# A nanobody against archease

A glutamate on a loop of archease, just ahead of a proline, is the landmark of this binding site. Beside it lie a helix bearing a tyrosine and another glutamate, and a strand whose backbone is open to hydrogen bonding.

The target, a eukaryotic archease or a domain of it: MFIGGDTLEEAFEQVAMSMFGYMTEIDKVDILMSQDIEADGHDMLSLLFHFLDEFLYVFSAEPYFIAKKVKILSFDRENFKIKARGYGEIFDLDKHPQGTEVKAITYSNMQVHENEDKCELFVIIDI

The starting nanobody: QVQLQESGGGLVQPGGSLRLSCAASGTIISDNNMGWYRQAPGKERELVASIYRRGRTLYAESVEGRFTISRDNVKNTLYLQMNSLKPEDTAMYYCRDLTDKSWGQGTQVTVSS

All structures and effects described here are computed predictions, not measurements. Numbering is sequential along each chain and follows no antibody scheme. Each candidate is made from, and compared with, the best design so far, called the incumbent.

## 1. Leucine 58 to isoleucine

The binder's Leu58, in CDR2, rests against target Met33, Ser34, Gln35 and Phe65. With isoleucine there, computed binding goes down sharply. No reliable pose emerges, which suggests that a branch next to the backbone fits this surface poorly.

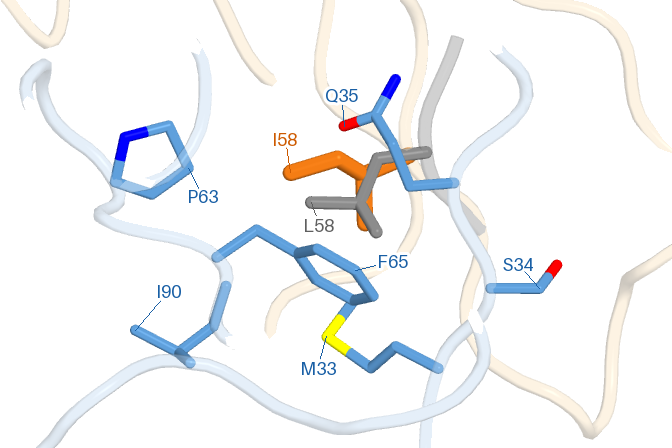
Leucine 58 to isoleucine, with the old side chain gray, the new one orange and target residues, including Met33, Gln35 and Phe65, blue. In every panel, a dashed line is a polar contact in that particular model; a bond that most other predictions lack is treated as absent in the text.

## 2. Leucine 98 to isoleucine

In CDR3, the binder's Leu98 lies against the landmark glutamate, target Glu62. Computed binding is essentially unchanged by the substitution, and the starting design remains the incumbent. Isoleucine makes the same contact, so branching seems to matter little here.

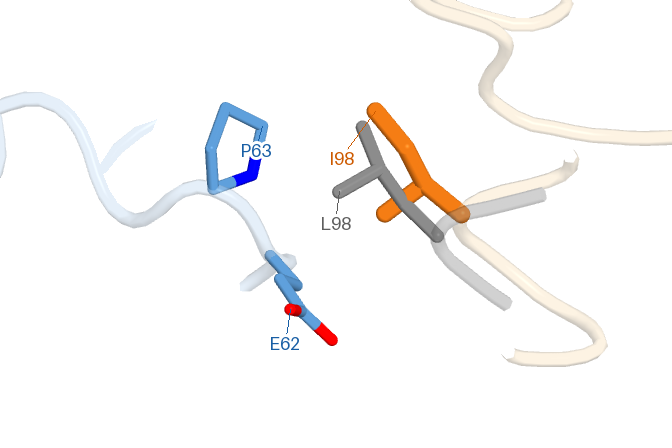
Leucine 98 to isoleucine beside target Glu62 and Pro63.

## 3. Asparagine 33 to tyrosine, threonine 57 to serine

The binder's Asn33, in CDR1, hydrogen-bonds to the backbone of target Glu62, while its Thr57, in CDR2, uses its backbone to bond with target Gln35 and Asp36. Computed binding goes down steeply, and the complex cannot be placed with confidence. Tyrosine may crowd the loop, but the paired substitutions cannot be separated.

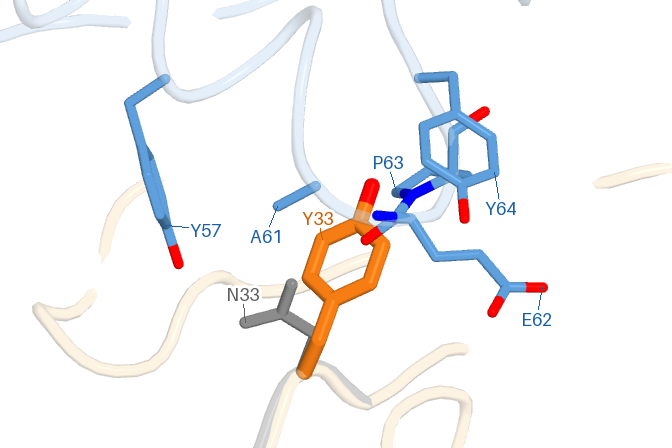
Asparagine 33 to tyrosine, laid onto the earlier pose near target Tyr57, Glu62 and Pro63.

## 4. Tyrosine 59 to leucine

Tyr59 of the binder's CDR2 forms a backbone-to-backbone hydrogen bond with target Ser34. Computed binding goes up, making this candidate the incumbent. Leucine keeps the bond, which needs no particular side chain, while the binder's Arg56 loses a salt bridge to target Glu54. The contacts do not explain the gain.

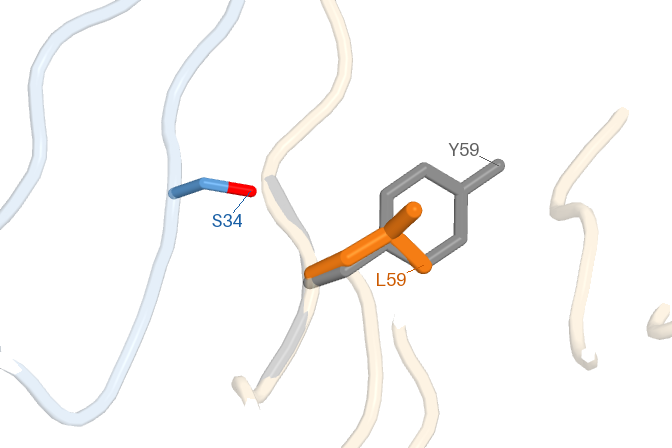
Tyrosine 59 to leucine beside target Ser34.

## 5. Leucine 58 to isoleucine, with Leu59 present

This substitution returns on the new incumbent, whose Leu58 still touches target Met33, Ser34, Gln35 and Phe65. Again computed binding goes far down, without a dependable pose. Changing the neighbour has apparently made no room for isoleucine's shape.

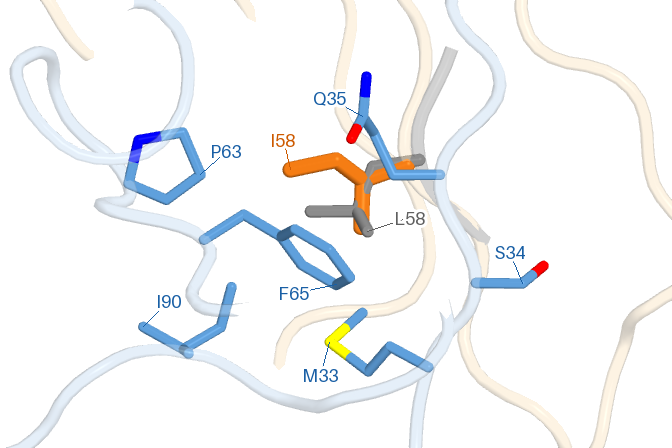
Leucine 58 to isoleucine among target Met33, Gln35, Pro63 and Phe65.

## 6. Serine 50 to arginine

The binder's Ser50, in CDR2, only grazes target Pro63. Arginine sends computed binding down by a wide margin and leaves the pose uncertain. Although target Glu62 offers an opposite charge nearby, the space beside the proline is probably too tight for a long side chain.

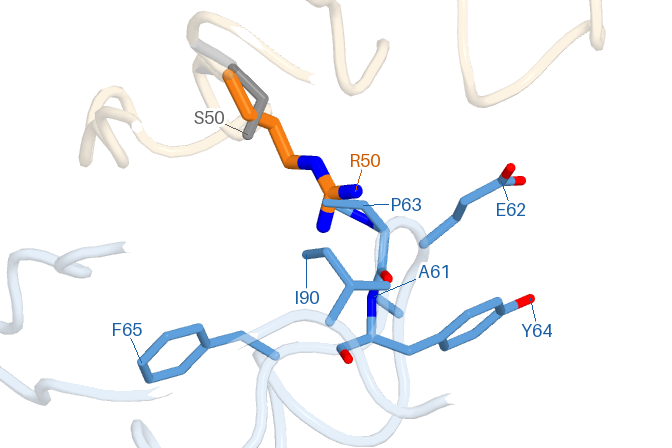
Serine 50 to arginine, laid onto the earlier pose near target Glu62, Pro63 and Phe65.

## 7. Tyrosine 52 to aspartate

Tyr52 in the binder's CDR2 nestles among target Gln35, Tyr57, Val58 and Pro63, hydrogen-bonding to Gln35 and the backbone of Val58. Computed binding goes down. Aspartate merely brushes target Tyr57, and the binder's Arg56 regains its salt bridge to target Glu54. A short, charged group likely cannot replace a ring spanning strand, helix and loop.

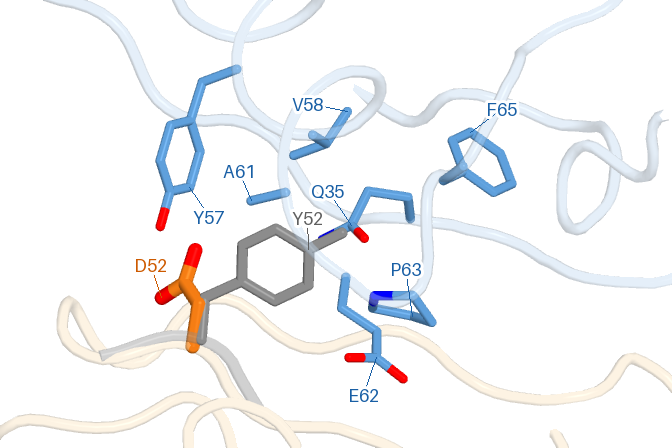
Tyrosine 52 to aspartate among target Gln35, Tyr57, Val58 and Pro63.

## 8. Arginine 56 to leucine

The incumbent's Arg56, in CDR2, leans on target Glu38 and hydrogen-bonds to its backbone. Computed binding holds about level, and the substitution is not kept. Leucine touches target Ile37 instead, perhaps an even trade of polar for hydrophobic contact.

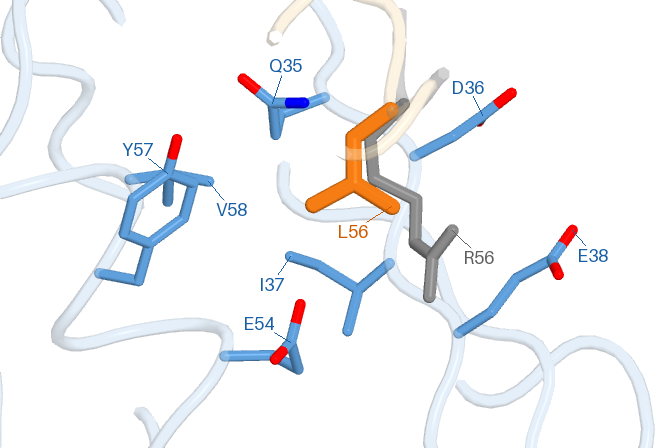
Arginine 56 to leucine near target Ile37, Glu38 and Glu54.

## 9. Tyrosine 52 to tryptophan

Here a larger aromatic replaces the binder's Tyr52, which touches target Gln35, Tyr57, Val58 and Pro63. Computed binding goes down heavily, and no trustworthy pose results. Tryptophan lacks the hydroxyl and may overfill the space; taken with aspartate, this points to a need for tyrosine's particular size and bonding.

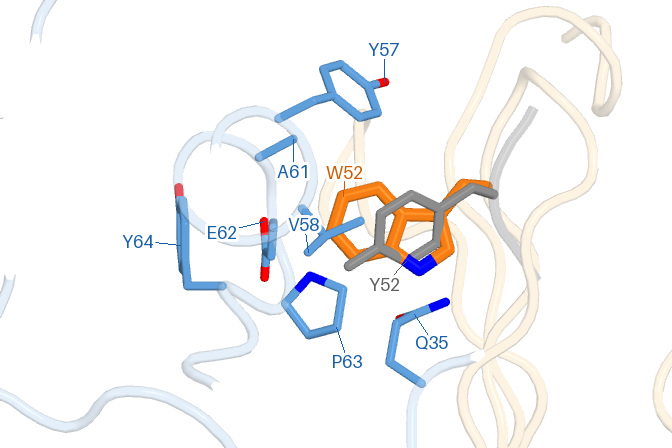
Tyrosine 52 to tryptophan among target Gln35, Tyr57, Val58 and Pro63.

## 10. Leucine 58 to phenylalanine

An aromatic ring takes the place of the binder's Leu58 against target Met33, Ser34, Gln35 and Phe65. The candidate's computed binding goes down sharply, with no settled pose. Phenylalanine, like isoleucine, is hydrophobic, so that property alone seems insufficient.

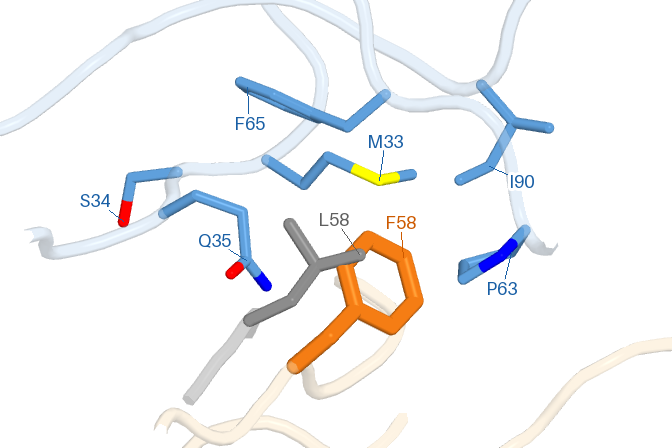
Leucine 58 to phenylalanine among target Met33, Gln35, Pro63 and Phe65.

## 11. Leucine 58 to histidine

Histidine offers a smaller, polar ring where the binder's Leu58 meets target Met33, Ser34, Gln35 and Phe65. Computed binding goes a long way down, and the pose is again unresolved. Neither the rings nor isoleucine serve, implying a close fit to leucine's shape.

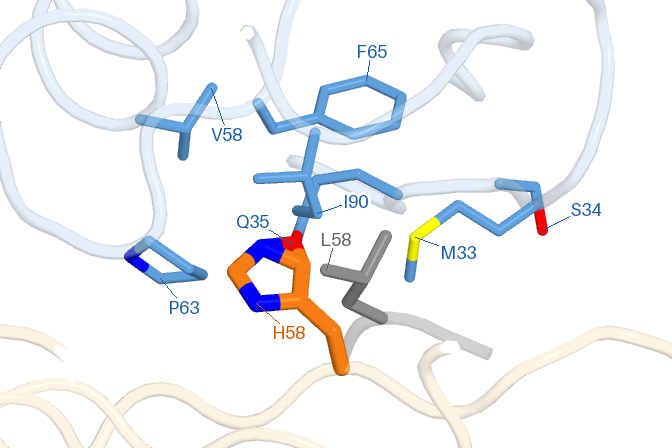
Leucine 58 to histidine among target Met33, Gln35, Val58 and Phe65.

## 12. Arginine 56 to methionine, aspartate 100 to arginine

The binder's Arg56 contacts target Glu38, whereas its Asp100, in CDR3, has no consistent partner. Computed binding goes up, and both substitutions enter the incumbent. Met56 reaches target Ile37, Glu54, Tyr57 and Val58; Arg100 finds no steady contact. Flexible methionine may fill the gap between strand and helix better than leucine does, or the charge reversal may suit this acidic site from a distance. Neither substitution is tested alone.

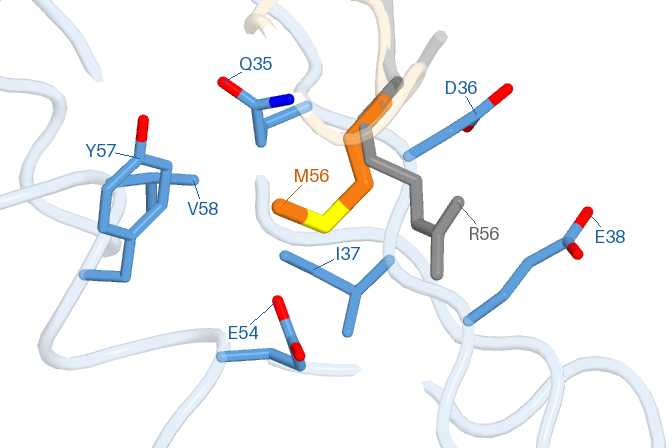
Arginine 56 to methionine near target Ile37, Glu54, Tyr57 and Val58.

## 13. Leucine 98 to alanine

This substitution trims the binder's Leu98, which lies against target Glu62. Computed binding goes up substantially, and the candidate becomes the incumbent. Alanine still touches Glu62. In CDR2, Arg53 now rests on target Tyr57, Arg54 and Met56 leave that ring, and Tyr52 loses its bond to the backbone of target Val58. Removing hydrophobic bulk beside a charged group may let the binder seat more comfortably.

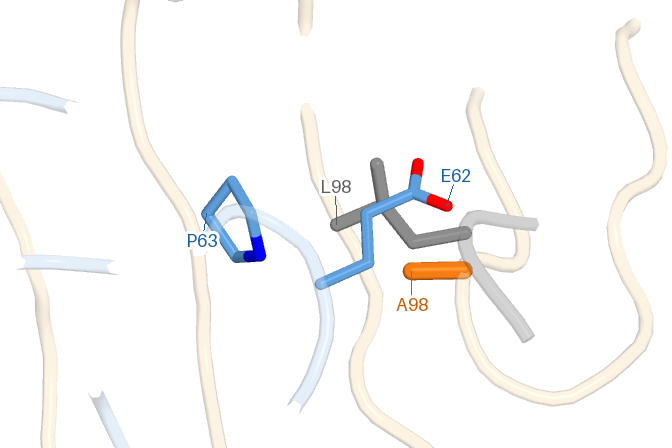
Leucine 98 to alanine beside target Glu62 and Pro63.

## 14. Asparagine 33 to threonine, serine 50 to arginine

The binder's Asn33 now hydrogen-bonds to target Tyr57 as well as the backbone of Glu62, and its Ser50 sits against target Pro63. With both replaced, computed binding goes down steeply and no credible pose is found. Arg50 alone does similar damage in candidate 6, so threonine's effect remains unknown.

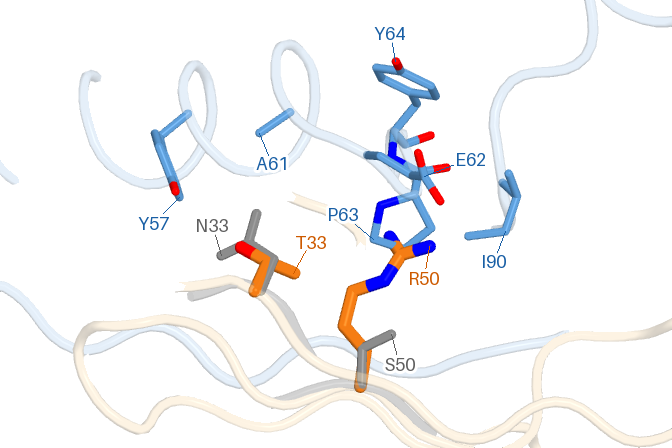
Asparagine 33 to threonine and serine 50 to arginine, laid onto the earlier pose near target Tyr57, Glu62 and Pro63.

## 15. Arginine 53 to leucine, methionine 56 to tyrosine

The binder's Arg53 forms a salt bridge with target Glu54 and lies on Tyr57; its Met56 touches target Ile37 and Glu54. Computed binding goes down sharply.

Leu53 makes only a backbone hydrogen bond to target Tyr57. Tyr56 keeps methionine's contacts, reaches Tyr57 and hydrogen-bonds to Glu54 and the backbone of Glu38. However, the binder's Thr57 loses its backbone bond with target Asp36, and its framework Leu47 leaves target Met33. The missing salt bridge, a loosened hold on the strand, or both could be responsible.

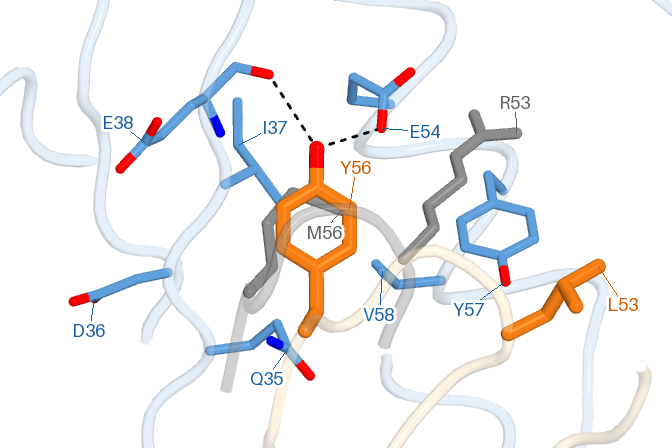
Arginine 53 to leucine and methionine 56 to tyrosine near target Ile37, Glu38, Glu54 and Tyr57.

## 16. Arginine 53 to leucine, alanine 98 to arginine

The binder's Arg53 engages target Glu54 and Tyr57, and its Ala98 touches target Glu62. The pair takes computed binding far down. Leu53 scarcely reaches Tyr57. Arg98 touches Pro63 and forms a salt bridge with Glu62, but the binder's Arg96 and Lys101 lose theirs to that glutamate, and its Asn33 loses the bond to Tyr57. Arg98 may simply displace existing partners. Leu53, shared with the previous candidate, is also suspect, though never isolated.

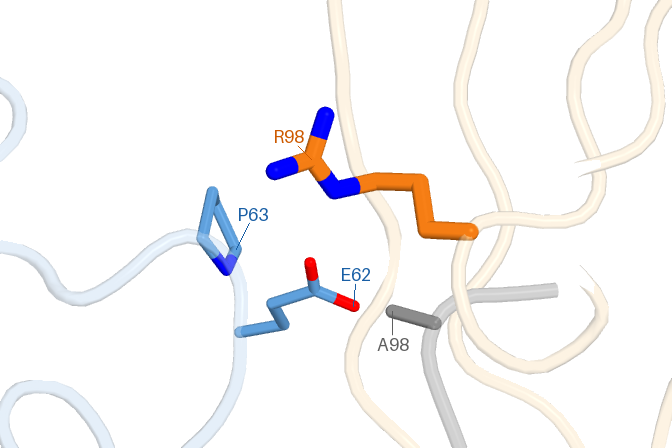
Alanine 98 to arginine beside target Glu62 and Pro63.

## 17. Alanine 98 to glycine

Glycine removes the methyl group from the binder's Ala98, next to target Glu62. Computed binding stays about the same, so alanine is retained. Gly98 hardly touches the glutamate, and the binder's Lys101 gains a hydrogen bond to target Tyr64. Smallness seems to matter more here than direct contact.

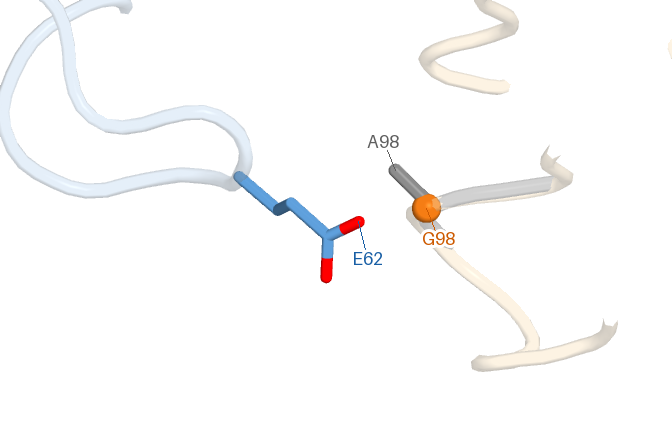
Alanine 98 to glycine beside target Glu62.

## 18. Leucine 59 to tryptophan, arginine 96 to valine

The binder's Leu59 pairs its backbone with target Ser34, and its Arg96, in CDR3, forms a salt bridge with target Glu62. Computed binding goes down. Trp59 keeps the backbone bond and spreads over target Ser34, Asp36 and Arg85. Val96 has no lasting contact, and the binder's Lys101 also loses its bridge to Glu62. Lost charge pairing is a plausible cause, although tryptophan may contribute.

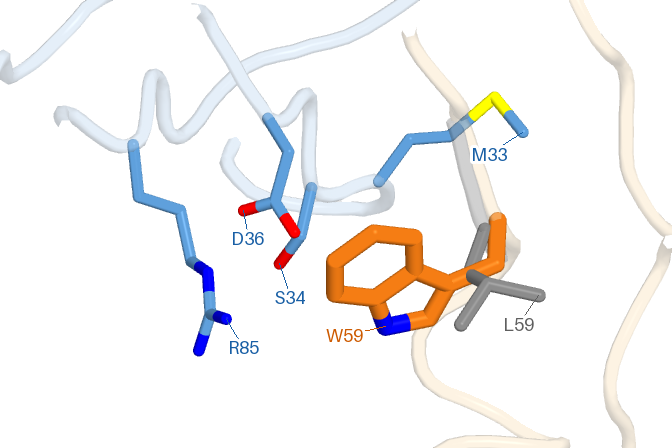
Leucine 59 to tryptophan near target Ser34, Asp36 and Arg85.

## The resulting design

Candidate 13 is the best overall, combining tyrosine 59 to leucine, arginine 56 to methionine, aspartate 100 to arginine and leucine 98 to alanine. Its computed binding is far above that of the start, and its interface is predicted with confidence.

Final sequence: QVQLQESGGGLVQPGGSLRLSCAASGTIISDNNMGWYRQAPGKERELVASIYRRGMTLLAESVEGRFTISRDNVKNTLYLQMNSLKPEDTAMYYCRDATRKSWGQGTQVTVSS

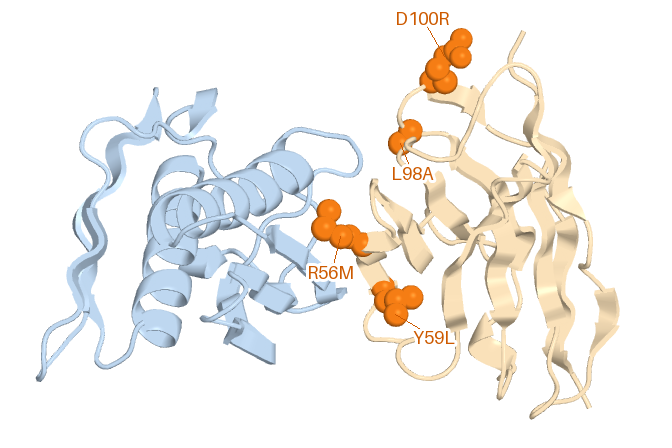
The final complex, with the target pale blue, the binder pale orange and side chains that differ from the start as orange spheres.

## What archease wants from a binder

The predictions favor a CDR2 that runs along the target strand, with backbone bonds from binder positions 57 and 59 to target Ser34, Gln35 and Asp36. Leucine is preferred to tyrosine at 59. The most exacting side chains tested are Leu58, against target Met33 and Phe65, and Tyr52, between strand, helix and loop. Framework residues extend the interface, though none is varied: Leu47 meets target Met33, Pro63 and Ile90, Glu61 meets target Leu32, and Glu64 pairs with target Arg85.

Around target Glu62, the predictions favor alanine or glycine at binder position 98, with Arg96 and Lys101 supplying positive charge and Asn33 bonding to the loop backbone. The binder's Arg53 and Arg54 pair with target Glu54, and Met56 lies against target Ile37. Support for Asn33, Arg53, Met56, Arg96 and Arg100 comes only from paired substitutions.

The changes to avoid are isoleucine or a ring at binder position 58, aspartate or tryptophan at 52, arginine at 50 and bulk at 98. Added contacts also deserve caution when they come at the cost of the strand bonds or existing salt bridges.